# Designing a nanobody against a Veillonella N-acetyltransferase

The target is an N-acetyltransferase from Veillonella sp., and the sequence used here may be only one domain of the protein. The binding site is one face of a helix, together with the loop that follows it and a neighbouring strand.

Target sequence: MLDLIITVHDEANVGEIHAYTQDNVLAGRITYVKNDAHHITIEHTYVEEAFNGQGVGGQLVKAAIEYCEANNIKITPVCPYVVHYFEKHADEVASVLYK

Starting nanobody (VHH, 121 residues): QVQLVESGGGSVQAGGSLRLSCAASGYTDSIRAYAWFRQAPGKGDERVAVISRRFSITNYADSVKGRFTISQDNAKNTVYLQMNSLKPEDTALYYCASISRLGRSGNYDNWGQGTQVTVSS

Backbone model:
């Protein structure tokens, strides 16, 4: 499992969560739109080809969940990767799933 | 259950610094995030800072950004608030809170009793 540095780039209507290696190489990112102050829609998950199969996507989703829990934000998953993750990990995501 | 106990409050002149600590005990493995809140006389609660436990993702109220720093030592189950360049309007009861994995609402479900910070001009 890579030791990734997570950064959140939150703007007025959109945002991204980035994962970097310790050498500051971008390994992946999640993009989202802000439905309101307490609701985001995750639209895309990108994992750089060089980092495929190393758990980057899963770490990005976990970081998104953690960020949202800490800030009272609920998530609508649209990105197929995140949709599948939420279906497979229902208990883990219950605190942040938008209903 | 999680218990949270704050320390480090006190009186200081404007421009000074204080460092608050919040020690967690009990079911600490369930903790997902810590936050510092404050309540000034005659005002509602304000979330001052938050830190996520695993990834240390931080967020700050605009009123303290650049002056306050939240940090954590997960080996000690302790969260800190370094408060620099203090102003009289920072006078408040400061208390920590946590979100646990078992809390489905995403709301803070554990609260400390608080430590008083008083900043004189």
């Amino acid at each position: 499992m890579l030791d990734l540095i997570i950064t959140v780039h939150d703007e007025a209507n959109v945002g991204e969560i980035h994962a970097y290696t310790q050498d500051n190489v971008l390994a992946g990112r999640i993009t989202y739109v802000k439905n309101d102050a307490h609701h985001i829609t995750i639209e895309h998950t990108y994992v750089e080809e060089a980092f495929n199969g190393q758990g980057v996507g899963g770490q990005l989703v976990k970081a998104a969940i953690e960020y949202c829990e800490a800030n009272n934000i609920k998530i609508t998953p649209v990105c197929p990767y995140v949709v599948h993750y939420f279906e497979k990990h229902a208990d883990e995501v219950a605190s942040v799933l938008y209903k | 259950q999680v218990q949270l106990v704050e320390s480090g409050g006190g009186s200081v002149q404007a421009g000074g610094s204080l460092r608050l600590s919040c020690a967690a005990s009990g079911y600490t493995d369930s903790i997902r995030a810590y936050a510092w809140f404050r309540q000034a006389p005659g005002k509602g609660d304000e979330r001052v800072a938050v830190i996520s436990r695993r990834f240390s993702i931080t967020n700050y109220a605009d009123s303290v950004k650049g002056r306050f720093t939240i940090s954590q030592d997960n080996a000690k189950n302790t969260v800190y608030l370094q408060m620099n360049s203090l102003k009289p309007e920072d006078t408040a009861l400061y208390y920590c809170a946590s979100i646990s994995r078992l809390g489905r609402s995403g709301n803070y479900d554990n609260w400390g009793q608080g430590t008083q910070v008083t900043v004189s001009s």

Residues are numbered sequentially along each chain, without an antibody numbering scheme. The target's helix contributes Q59, K62, A63, E66, Y67, E69, A70 and N71, its loop N72, and its strand I6 and V8.

Every structure and binding outcome here comes from computation, and none from experiment. Each candidate carries one or more substitutions in the nanobody and is compared with the baseline, the best design up to that point.

## CDR2 along the strand and helix

I57N lowers predicted affinity sharply. In the starting design, I57 rests against target I6, V8 and Y67, a largely hydrophobic patch spanning strand and helix. The variant cannot be placed reliably on the target, so its contacts are unknown. Asparagine is similar in size to isoleucine, but its amide would probably give up water here without finding good hydrogen-bond partners.

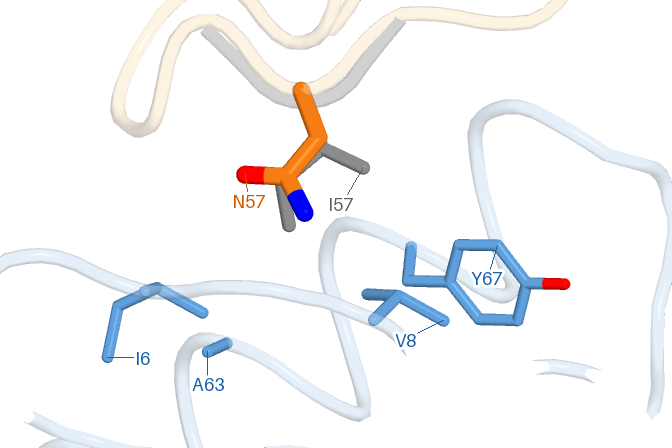
I57N overlaid on the baseline pose near target I6, V8, A63 and Y67, with the old side chain in gray, the new one in orange and target residues in blue. Here and below, any dashes link polar atoms that lie close in one sampled model; the text goes by what most predictions agree on, which may be fewer bonds.

With R54E, computed binding goes up, and this candidate becomes the baseline. R54 holds a positive charge close to target K62, while its backbone hydrogen-bonds to target E66. Glutamate keeps that bond and removes the repulsion from the lysine, although its own charge now lies near E66. The gain may therefore owe more to losing arginine than to acquiring glutamate.

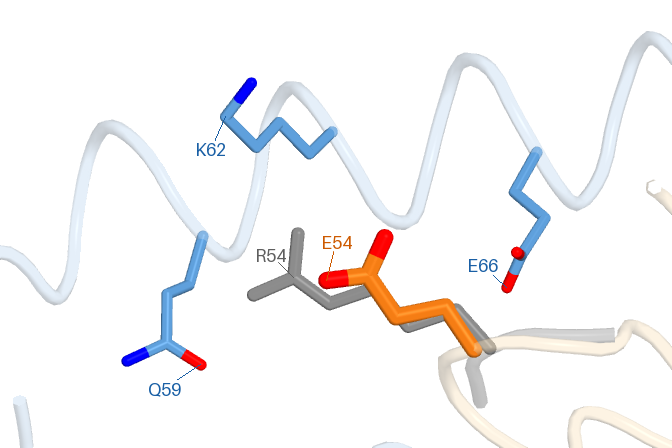
R54E beside target Q59, K62 and E66.

F55I scores far below the baseline. F55 lies across target I6, K62, A63 and E66, and its backbone also hydrogen-bonds to E66. With isoleucine, the model finds no dependable binding arrangement. Both residues are hydrophobic, so shape is the likely difference: a short, branched chain cannot cover the same surface as a flat ring.

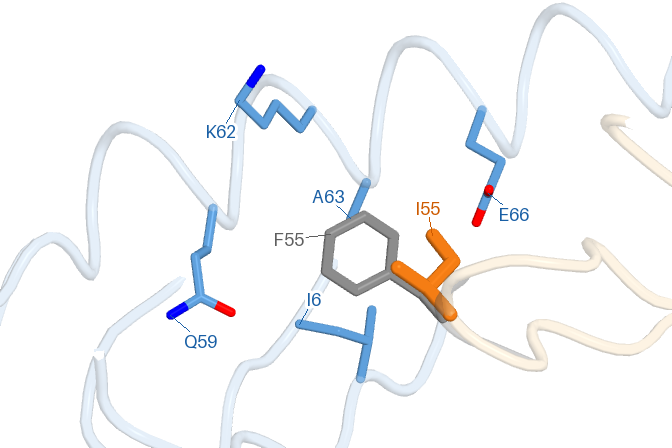
F55I overlaid on the baseline pose, with target I6, Q59, K62, A63 and E66.

F55R is predicted to diminish binding. Arginine retains the contacts with target K62, A63 and E66, keeps the backbone hydrogen bond and adds a salt bridge to E66. However, it no longer reaches target I6. Nearby, binder I57 loses target V8, and binder E54 loses its backbone bond to E66. The salt bridge apparently cannot make up for a looser fit against the strand.

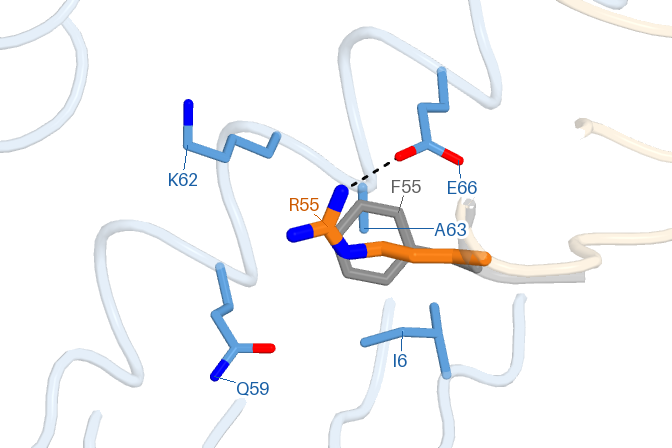
R55 in place of phenylalanine, among target I6, Q59, K62, A63 and E66.

## CDR3 at the end of the helix

For Y108L, predicted affinity is lower. Y108 hydrogen-bonds to the backbone of target A70, whereas leucine makes no lasting contact with the target. Carbonyls near the end of a helix often lack partners within it, which makes them good acceptors for a tyrosine hydroxyl. Leucine has neither the reach nor the donor group.

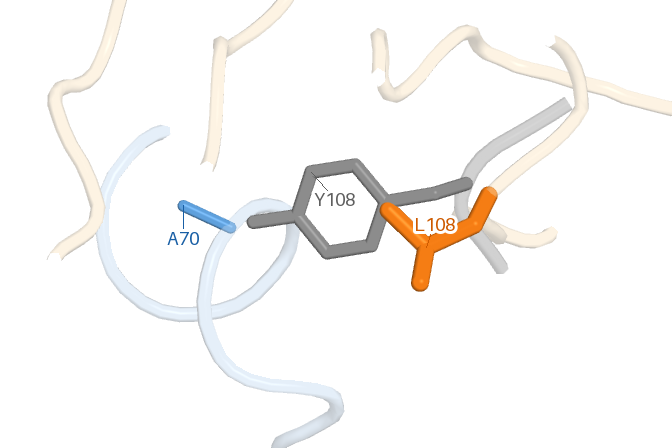
Y108L next to target A70.

I99L is predicted to be advantageous and joins R54E in the baseline. Isoleucine contacts target A70, while leucine settles against the adjacent E69. Leucine branches farther from the backbone, which may let it fit the nonpolar stem of that glutamate, though exchanging one contact for another does not by itself explain the gain.

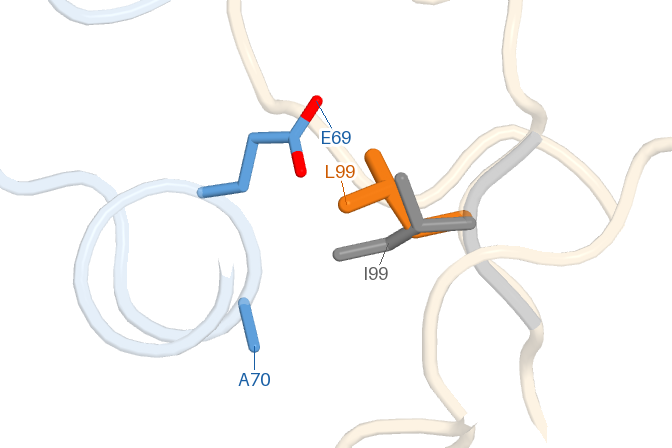
I99L with target E69 and A70.

## CDR2 and the surrounding contacts

E54Q leaves computed binding about level, so E54 stays. Glutamine preserves the backbone hydrogen bond to target E66 and removes the like-charge pairing with it. In CDR3, binder S105 gains a hydrogen bond to the backbone of target C68, and binder G106 forms a backbone-to-backbone bond with target E69. These changes bring no net benefit, suggesting that the negative charge at position 54 costs little.

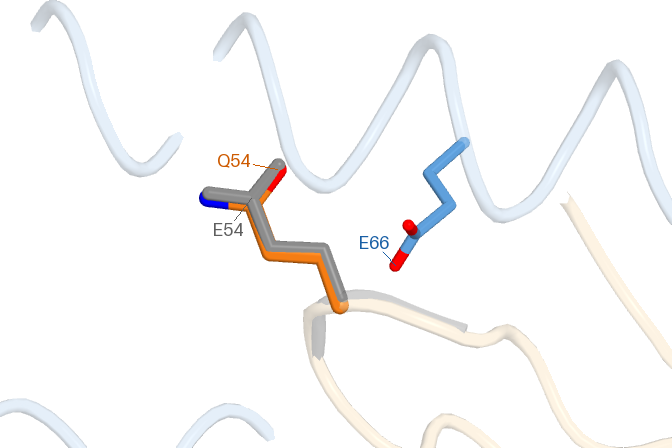
E54Q near target E66.

I57L is predicted to be tolerated, with no clear gain, and is not carried forward. Leucine covers the same target residues as isoleucine does in this baseline: I6, V8, A63 and Y67. Binder N59 switches its hydrogen bond from target N71 to Y67. Set beside I57N, this suggests that the patch needs nonpolar bulk but is flexible about where the chain branches.

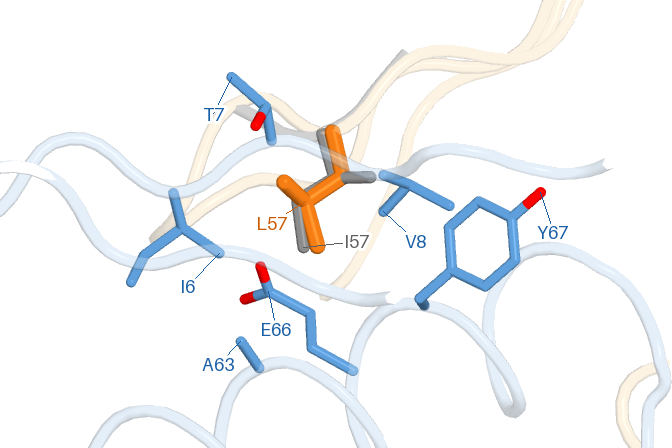
I57L against target I6, T7, V8, A63, E66 and Y67.

Computed binding drops steeply with E54F+I57T+L99S. The baseline residues supply a backbone bond to target E66, hydrophobic cover for the patch around target V8, and contact with target E69, respectively. The variant yields no trustworthy model of the complex. Threonine and serine both put smaller, polar side chains where nonpolar ones fit, a plausible cause, but the loss cannot be assigned to any one substitution.

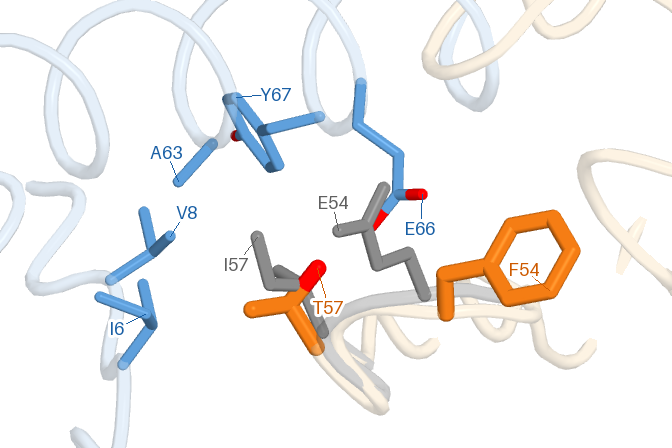
I57T and E54F overlaid on the baseline pose, with target I6, V8, A63, E66 and Y67.

S52T scores above the baseline and is adopted. Serine and threonine both lie against target E66 and hydrogen-bond to it. Elsewhere, binder V50 loses contact with target A70, and binder N59 loses its bond to target N71, so the contacts do not account for the improvement. Threonine's extra methyl group may help hold the hydroxyl in a useful orientation.

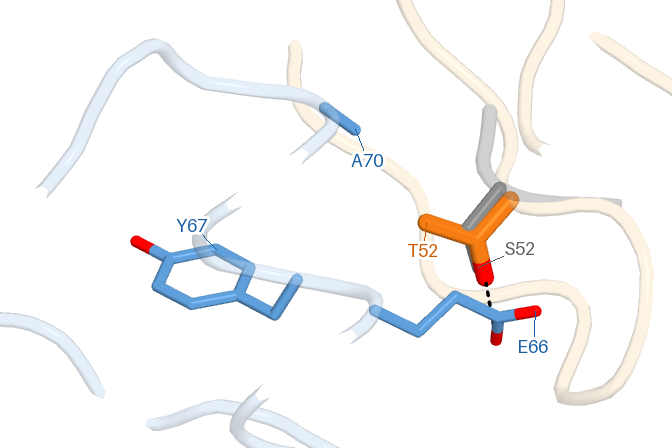
S52T beside target E66, Y67 and A70.

F55Y makes little difference to predicted affinity, and the baseline keeps phenylalanine. Tyrosine reproduces the contacts with target I6, K62, A63 and E66, including the backbone hydrogen bond. Together with the isoleucine and arginine results, this points to the aromatic ring as the useful feature, with room for a hydroxyl at its tip.

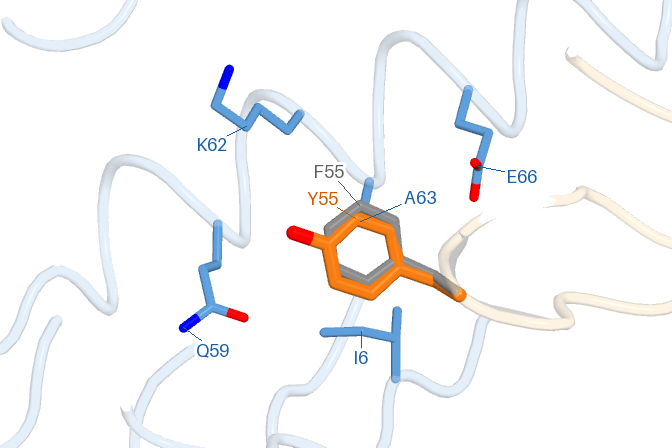
F55Y among target I6, Q59, K62, A63 and E66.

R53Y+E54Y+N59S is predicted to boost binding, and all three substitutions enter the baseline. Position 53 only grazes target E66 before and after, as position 59 does target Y67 and N71. Y54 keeps the backbone bond to E66 without a negative charge beside it, and the binder's framework residue R47 gains close contact with N71. Charge removal alone is an unlikely explanation, given the unchanged result for E54Q, and the individual contributions remain unresolved.

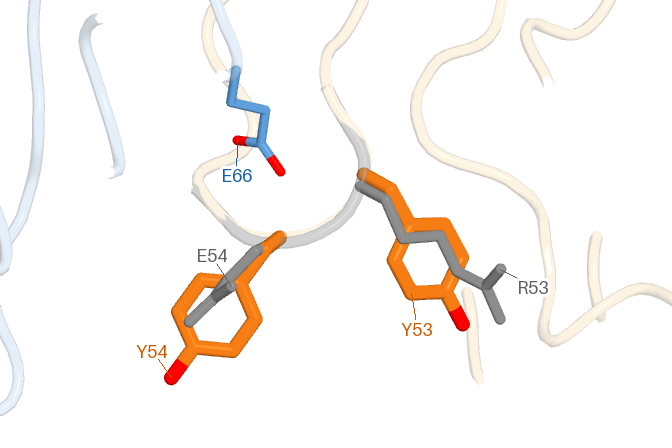
E54Y and R53Y near target E66.

## CDR1 and the other loops across the helix

R32M+F55Y+Y108W is predicted to be severely damaging. In CDR1, R32 forms a salt bridge with target E69, whereas methionine only brushes E66 and E69. Y108 rests against target A70 and bonds to its backbone, but tryptophan hardly reaches it. Y55 keeps the ring contacts and adds a hydrogen bond to target Q59. Binder A33 also loses its contact with A70, and binder R47 its close fit against N71. Since F55Y alone is tolerated in an earlier baseline, suspicion falls on R32M and Y108W, whose effects cannot be separated.

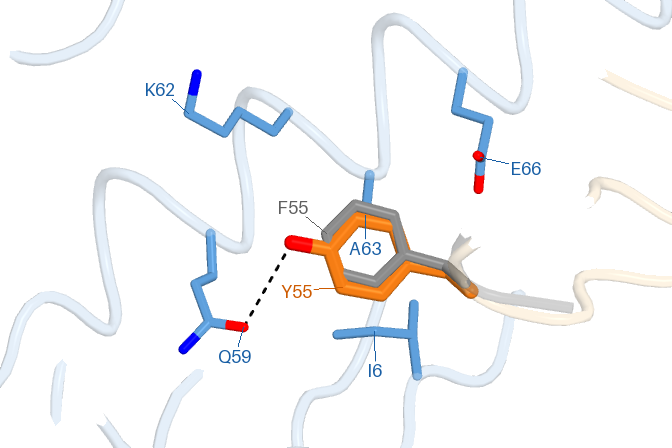
The F55Y substitution of this candidate, with target I6, Q59, K62, A63 and E66.

With A33L, predicted affinity is much lower. A33 sits against target A70, and leucine extends that contact to E69, while binder F55 picks up target Q59. However, binder R47 loses both its hydrogen bond and its close contact with target N71, and binder I57 loses target V8. The larger side chain probably acts as a wedge, shifting the nanobody away from contacts on both sides of the helix.

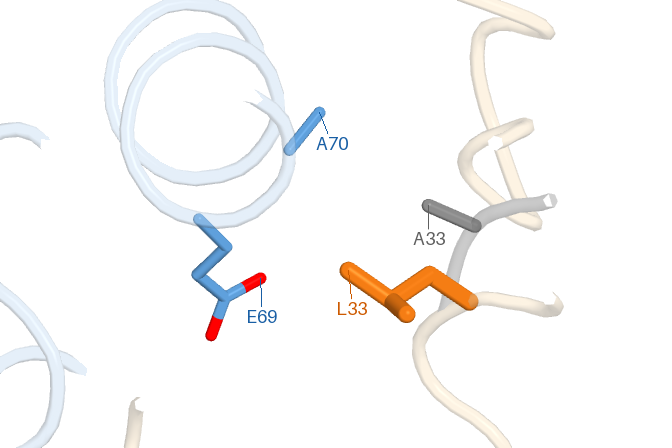
A33L against target E69 and A70.

Y54F scores about the same as the baseline, which retains tyrosine. Either residue hydrogen-bonds to target E66 through its backbone, so the tyrosine hydroxyl appears dispensable. The result also makes phenylalanine an unlikely culprit in E54F+I57T+L99S, although the surrounding sequence differs.

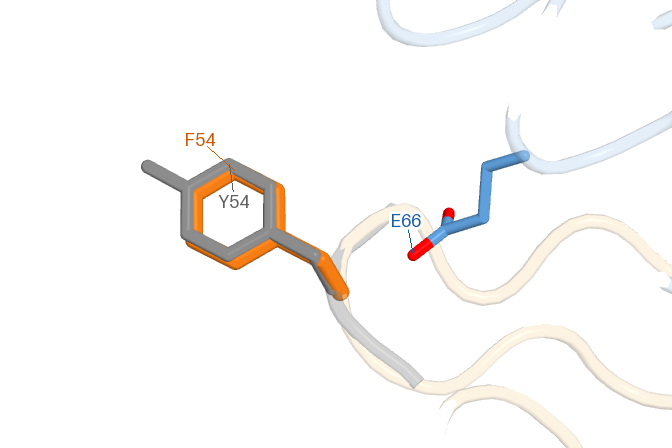
Y54F beside target E66.

Y53H+S56H+I57Y sends computed binding far down. Positions 53 and 56 are only marginally in contact with target E66, with or without histidine. Y57 still meets target V8 and Y67 but loses I6 and A63, and binder R47 loosens against target N71. A ring that fits the isoleucine's patch poorly is the most visible explanation, though the histidines may contribute.

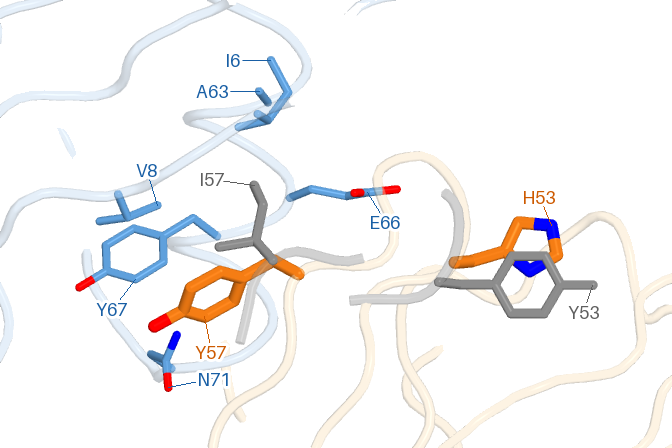
I57Y and Y53H with target I6, V8, A63, E66, Y67 and N71.

## The resulting complex

The best design overall is the baseline established by R53Y+E54Y+N59S. Relative to the starting nanobody it carries S52T+R53Y+R54Y+N59S+I99L. Its predicted binding is far better than that of the start, and its interface is modelled with confidence.

Final nanobody: QVQLVESGGGSVQAGGSLRLSCAASGYTDSIRAYAWFRQAPGKGDERVAVITYYFSITSYADSVKGRFTISQDNAKNTVYLQMNSLKPEDTALYYCASLSRLGRSGNYDNWGQGTQVTVSS

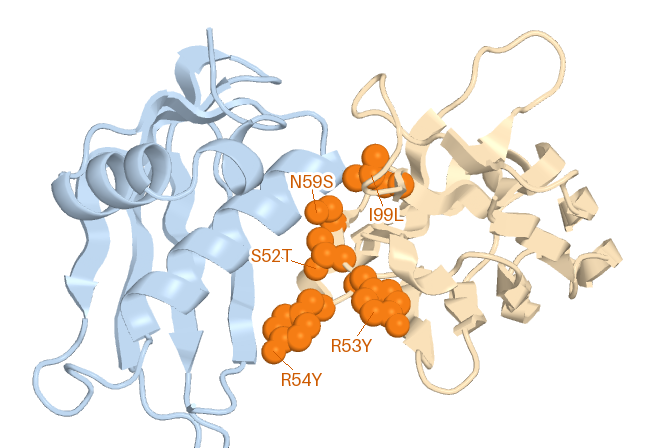
The whole final complex, with the target in pale blue, the nanobody in pale orange and side chains that differ from the start as orange spheres.

## What this target wants from a binder

The predictions favor hydrophobic cover where the target's strand meets its helix. Binder position 55 suits an aromatic ring, F or Y, lying across target I6, K62, A63 and E66. Position 57 suits an aliphatic chain, I or L, against target I6, V8, A63 and Y67.

Around target E66, the models favor threonine at binder position 52 and backbone hydrogen bonds from positions 54 and 55. Position 54 accepts acidic, neutral polar and aromatic side chains.

Toward the end of the helix, they favor leucine at binder position 99 against target E69, a small residue at 33 against target A70, and tyrosine at 108 to reach the A70 backbone. Binder R32, paired with E69, and R47, bonded to A70 and N71, are also worth preserving, although neither is tested alone.

The predictions argue against arginine at 54 near target K62, losing the ring at 55, a small polar residue at 57, extra bulk at 33 and removing the hydrogen-bond donor at 108. A new salt bridge or added contact is not expected to help if it displaces the packing that already spans the site.